# Side-chain swaps in a nanobody against NrdI

The target is NrdI, the class Ib ribonucleoside-diphosphate reductase assembly flavoprotein from Bacillota.

Target sequence: MIKRRDENMLVVFYSETGNVATFVEKTGLETFEVVTGDETIDQPFVVVTPTTGDGEAPYELTLFLDEHKDYIRGVAASGDLAWGDSYGAAARVIAEEYDVPVIHVFELEGTDEDVTTFVDAVKAL

Starting nanobody, numbered sequentially rather than by an antibody scheme: QVQLQESGGGLVQAGGSLRLSCAASGSISRFFVMTWYRQAPGKQREWVATMISDILEFYASSVEGRFTLSRDNAKNTVYLQMNSLKPEDTAVYYCNLSTEGQNYWGQGTQVTVSS

Predicted structure:
Amino acid sequence: MIKRRDENMLVVFYSETGNVATFVEKTGLETFEVVTGDETIDQPFVVVTPTTGDGEAPYELTLFLDEHKDYIRGVAASGDLAWGDSYGAAARVIAEEYDVPVIHVFELEGTDEDVTTFVDAVKAL
Amino acid sequence: QVQLQESGGGLVQAGGSLRLSCAASGSISRFFVMTWYRQAPGKQREWVATMISDILEFYASSVEGRFTLSRDNAKNTVYLQMNSLKPEDTAVYYCNLSTEGQNYWGQGTQVTVSS
């Protein structure tokens, strides 16, 4: 197994209510916000998504991801445990569609432990 | 410091079952991510399944419905139950634990599925 050198993994995100934006800022990693879905990048990234009320990823984010399939290295999702089976469901949708690892799921803006766990998981990719 | 040890690999006929274990040697925070990967000779490492903190389980499409994660709460061990095995499942299986600012890998266990 080839051990990856620590590299500057880009964190692509979409944020509806600010929870995801707050989370990714706490990571200290380089971030890129998807706003329209028409944005382009040409480097590997992990994606952090909110979960919509139907358990889906936001439409704009799915547009972006469809055009960047080969760059996706993993997915994390924000959710709300009060939603039961829909908690973290956007991560499942993305992982299934693009066959990429789910690396974390956290509530709302995430705790400091969620941030640490996410960063650790990114380093393992 | 945590050490991981995989076990349960072996030779099995197609259609058979195996259960892999990933045992951790120390206390694990209740906040963890445990991931199984596999690697066949000459191929890139492939994601298999992820367990997040005993709450959520996710599976790669190639194993969905055939593989199941579980955990023994008392033993710091995560299991991967592999049913309906196919020759394409032949690989070295690795577990990875991310917790408490640390990243741990086991040494791997060989699974060989004969036709």

Every structure and verdict here comes from computation, and no affinity has been measured.

## F31R and F58W

Against the starting design, our initial reference, this pair is expected to hurt badly. In the reference, CDR1's Phe31 rests on target Glu113, and CDR2's Phe58 lies against target Ala91, Arg92, Val102 and Val105. The candidate has no reliable pose, so neither swap can be singled out.

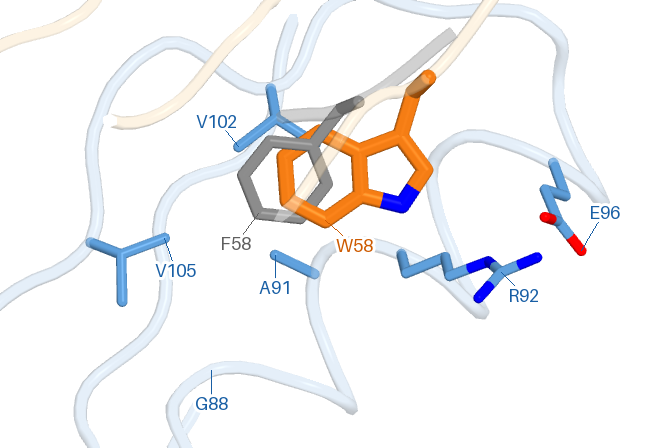
F58W near target Ala91, Arg92, Val102 and Val105, with the old side chain gray, the new one orange and target residues blue. Each close-up shows one of several predicted models, with close polar atoms joined by dashes; the description keeps to bonds found in a majority of the models.

## F58L and E100D

The predicted effect is strongly negative, and the binder's placement is uncertain. Leucine keeps position 58 hydrophobic but lacks the flat ring. Aspartate shortens CDR3's Glu100, which only grazes target Thr116.

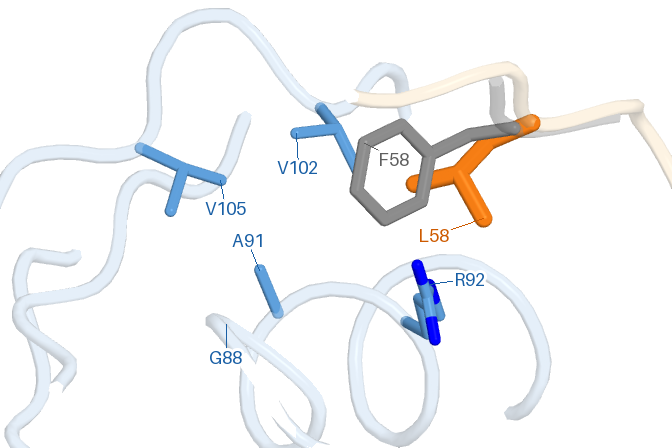
F58L beside target Ala91, Arg92, Val102 and Val105.

## T50G and F58L

The modelled interface deteriorates sharply, leaving no trustworthy pose. Besides losing the ring at 58, this candidate removes the CDR2 Thr50 side chain, which hydrogen-bonds to the backbone of target Val102. Either loss could matter.

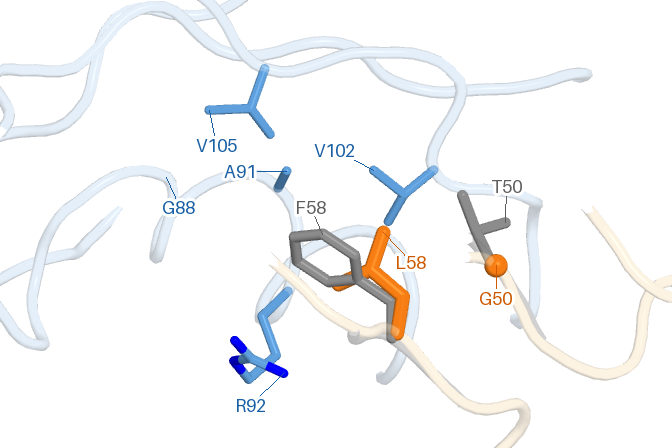
T50G and F58L overlaid on the reference pose, near target Arg92, Val102 and Val105.

## T50W

This swap is expected to hurt, and the pose is doubtful. Tryptophan replaces threonine's small hydroxyl-bearing side chain with a bulky double ring, which probably cannot preserve the close bond to target Val102.

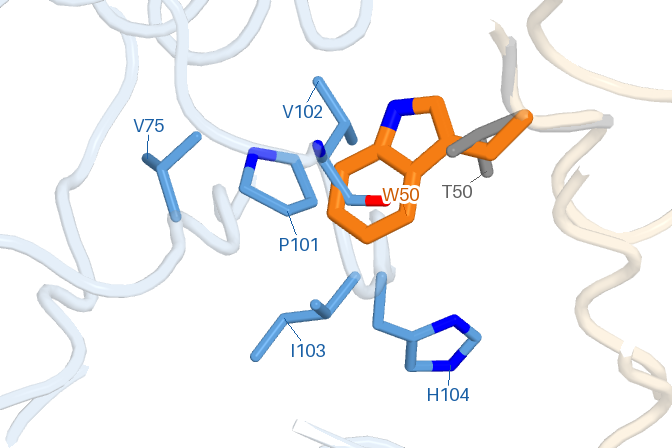
T50W overlaid on the reference pose, near target Pro101, Val102 and Ile103.

## G101Y

The predicted effect is about neutral, so the reference stays. CDR3's Gly101 bonds through its backbone to target Asp120, whereas tyrosine merely brushes that residue. New contacts, from binder Ser98 to target Ala121 and binder Glu100 to target Glu113, may compensate.

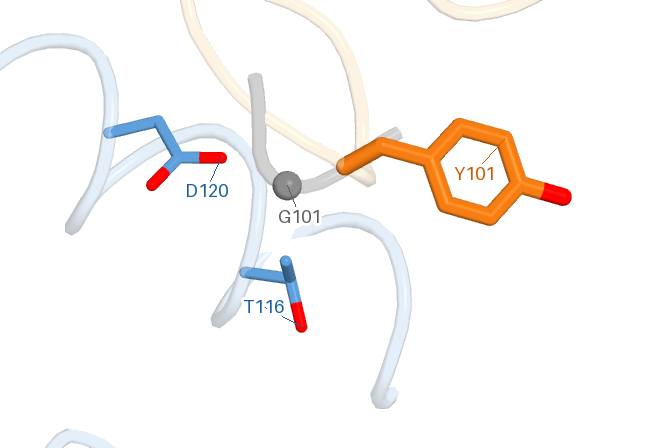
G101Y beside target Thr116 and Asp120.

## F58Q

The modelled interface deteriorates severely and has no dependable pose. This lone swap shows the importance of binder Phe58: a flexible, polar amide seems a poor cover for the target's alanine and valines.

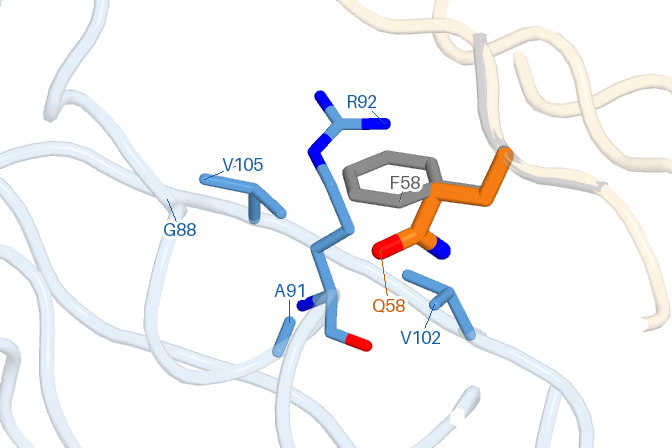
F58Q overlaid on the reference pose, near target Ala91, Arg92, Val102 and Val105.

## I52V and E100Q

Together these are expected to help, and the candidate becomes the reference. In CDR2, Ile52 contacts target His104 and Val105, while the smaller valine keeps only Val105. Binder Gln100 lightly touches target Glu113, Thr117 and Asp120, so removing its charge may ease repulsion.

Binder Ser29 also gains a hydrogen bond to target Glu113, and binder Val33 and Thr50 now pack against target Ile103 and Val102, respectively. The credit cannot be divided between the swaps.

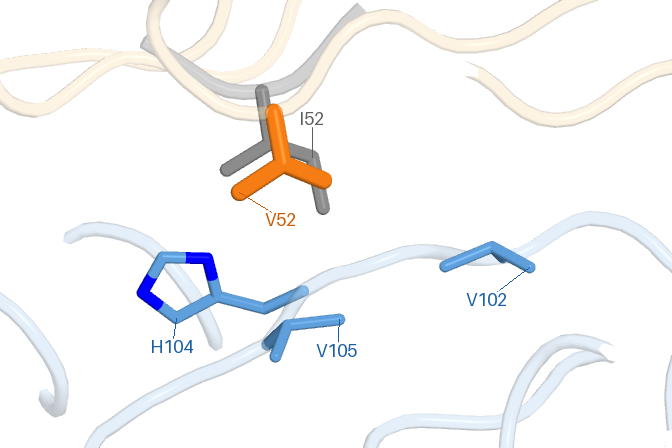
I52V beside target Val102, His104 and Val105.

## F58W and S98D

The predicted effect is heavily negative, with no credible pose. Tryptophan may be too large for the site Phe58 occupies. CDR3's Ser98 lies against target Asp120 and Ala121, so aspartate there could bring two negative charges together.

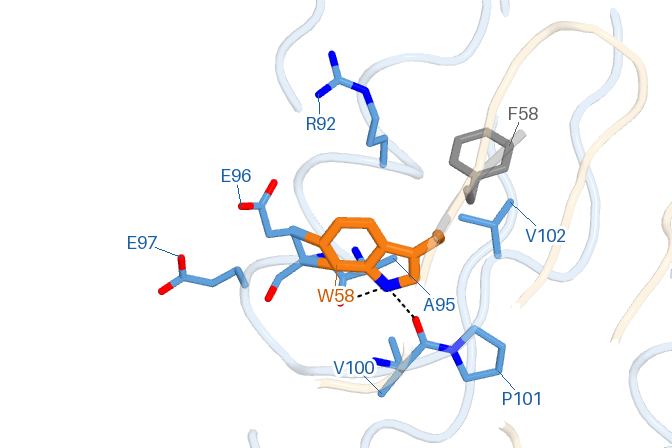
F58W near target Arg92, Ala95, Glu96 and Val102.

## T35D and L56V

This combination is expected to hurt greatly, and its pose is unresolved. Binder Thr35 just reaches target Val102, an unwelcoming neighbour for a charge. CDR2's Leu56 packs against target Tyr87 and Val105, which valine may be too short to bridge.

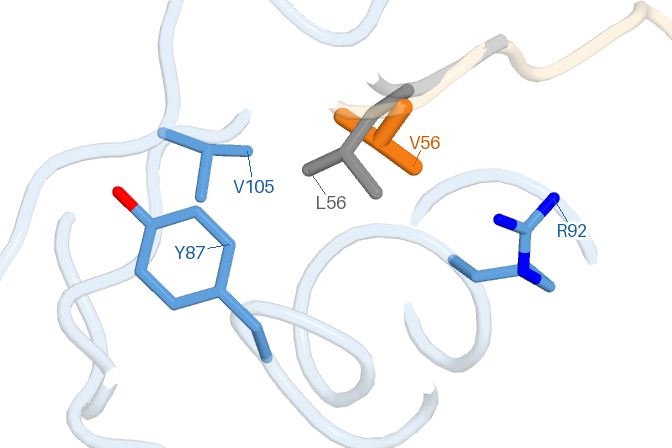
L56V overlaid on the reference pose, near target Tyr87, Arg92 and Val105.

## F31V

The modelled interface improves greatly, and this swap joins I52V and E100Q in the reference. Both side chains at binder position 31 rest on target Glu113, so the contacts do not explain the gain. A compact, uncharged group may simply fit more easily.

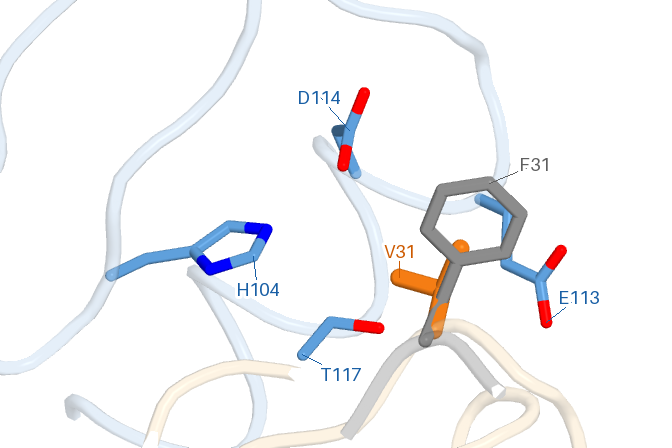
F31V near target His104, Glu113, Asp114 and Thr117.

## S29I and N103F

The predicted effect is strongly negative. Both swaps remove polar groups: binder Ser29's hydrogen bond to target Glu113 becomes a faint touch, and binder Asn103's bond to the target Asp120 backbone gives way to packing on Asp120 and Ala124.

Binder Arg45 also loses its bond to the target Ala124 backbone, while binder Ser98 trades packing on target Asp120 and Ala121 for a bond to the Thr117 backbone. The new contacts apparently cannot repay these losses.

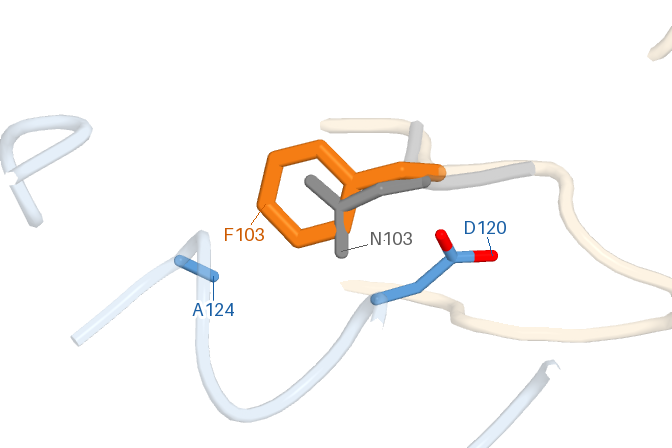
N103F beside target Asp120 and Ala124.

## T50D and G101N

The modelled interface deteriorates drastically, and no pose is convincing. Binder Thr50 both packs on and bonds to target Val102, where aspartate might bury a charge. Asparagine at 101 could disturb the backbone bond to target Asp120, although tyrosine was tolerated there.

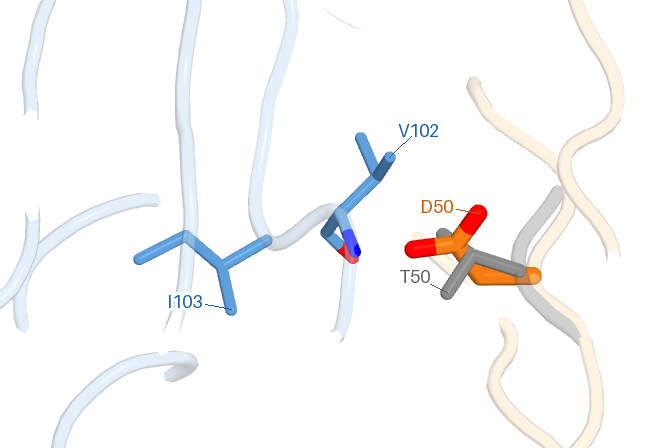
T50D overlaid on the reference pose, near target Val102 and Ile103.

## V31F and Q102K

These swaps are expected to hurt considerably. Binder Phe31 still meets target Glu113, and Lys102 keeps glutamine's backbone bond to target Asp120, though binder Ile55 loses contact with target Tyr87. Undoing F31V could account for the decline, so lysine's own effect is unclear.

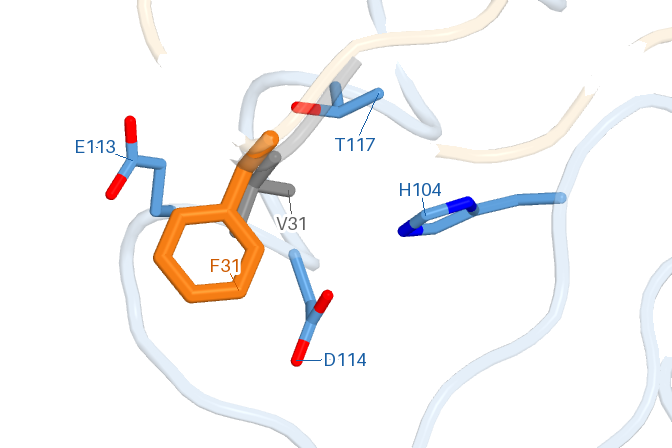
V31F near target His104, Glu113, Asp114 and Thr117.

## Q102I and N103R

The predicted effect is negative. Binder Ile102 retains the backbone bond to target Asp120. Arg103, however, replaces asparagine's hydrogen bond with packing on target Asp120, Lys123 and Ala124. The lost bond and repulsion from Lys123 are plausible causes, though Ile102 may contribute.

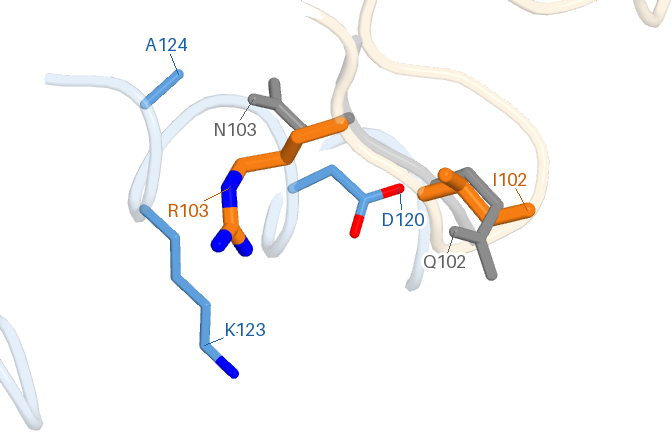
Q102I and N103R near target Asp120, Lys123 and Ala124.

## F58E

The modelled interface deteriorates sharply. Binder Glu58 forms a salt bridge with target Arg92, but gives up target Ala91 and Val105 and approaches the like-charged target Glu96. Binder Glu57 also loses its backbone bond to Arg92. One favorable charge pair seems unable to replace the ring's broad packing.

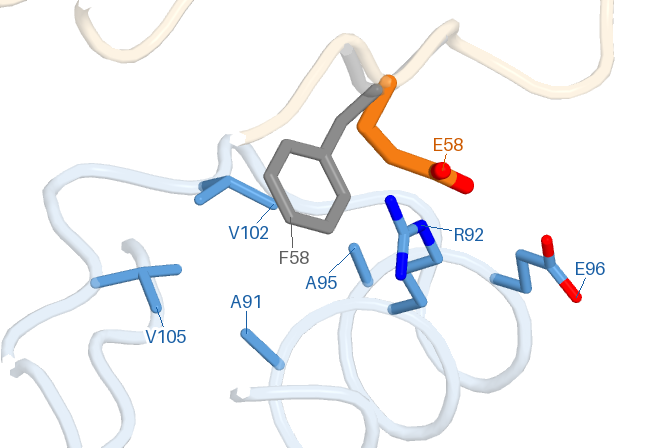
F58E among target Ala91, Arg92, Glu96, Val102 and Val105.

## V33I and G101S

This pair is expected to hurt badly and yields no reliable pose. CDR1's Val33 nestles against target Ile103, His104 and Thr117, where extra bulk may not fit. Serine might alter the loop's backbone bond to target Asp120, but neither swap is tested alone.

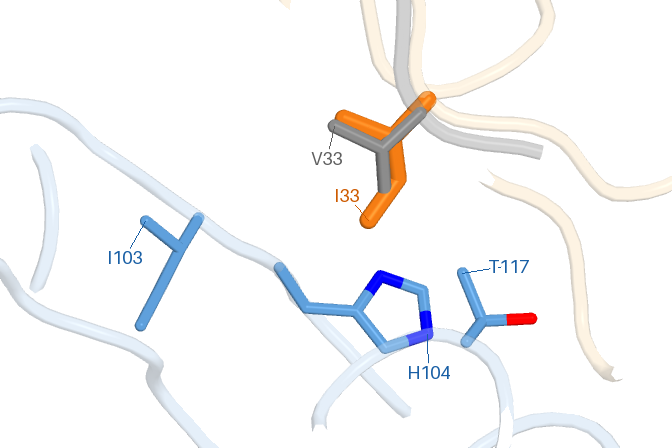
V33I overlaid on the reference pose, near target Ile103, His104 and Thr117.

## V31E

The predicted effect is strongly negative. Binder Glu31 still packs on target Glu113 but brings its charge near target Asp114, suggesting repulsion. Binder Thr50 and Val52 also lose their packing on target Val102 and Val105, respectively.

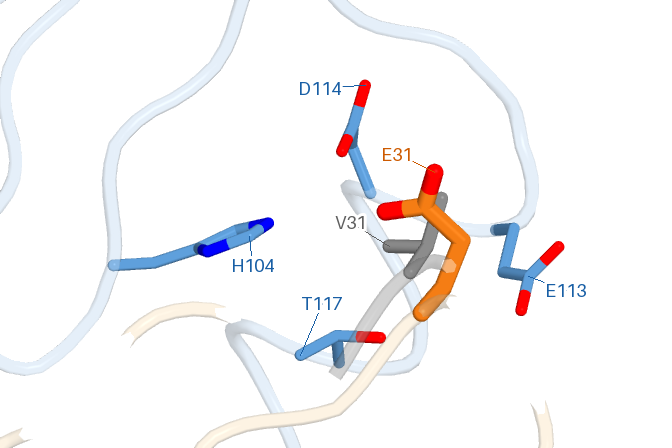
V31E near target His104, Glu113, Asp114 and Thr117.

## What this target wants from a binder

The best design carries F31V, I52V and E100Q. Its modelled interface is confident and greatly improved over the start.

Final sequence: QVQLQESGGGLVQAGGSLRLSCAASGSISRVFVMTWYRQAPGKQREWVATMVSDILEFYASSVEGRFTLSRDNAKNTVYLQMNSLKPEDTAVYYCNLSTQGQNYWGQGTQVTVSS

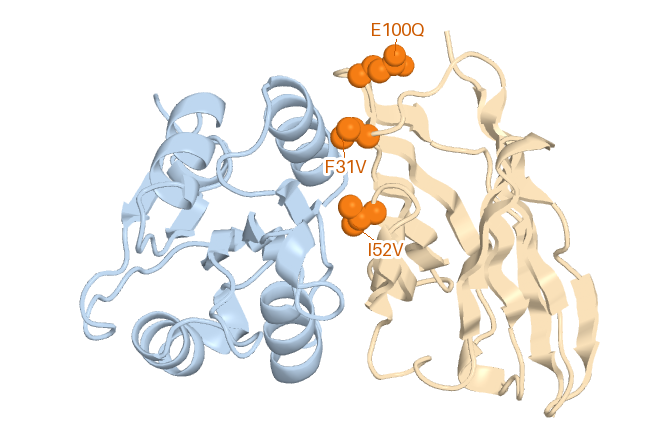
The final complex, with the target pale blue, the binder pale orange and the changed side chains as orange spheres.

The predictions favor a hydrophobic core around target Val102 and Val105. Binder Phe58 is central: no candidate replacing it holds up, though only glutamine and glutamate are tested alone. Thr50 supplies a small, hydrogen-bonding side chain beside it. Val33, Val52 and Leu56 add nonpolar packing, and framework Trp47 covers target Ala95, Val100 and Pro101.

Near target Glu113 and Asp114, the predictions favor compact, uncharged valine at binder position 31, with Ser29 offering a hydrogen bond. At target Asp120, they favor keeping the bonds from binder positions 101 to 103, particularly Asn103's, although the one at 101 appears dispensable.

The changes to avoid are removing Phe58's ring, adding bulk at 50, and placing phenylalanine or glutamate at 31. Paired swaps also suggest, less firmly, avoiding like-charge neighbours and the exchange of edge hydrogen bonds for hydrophobic bulk.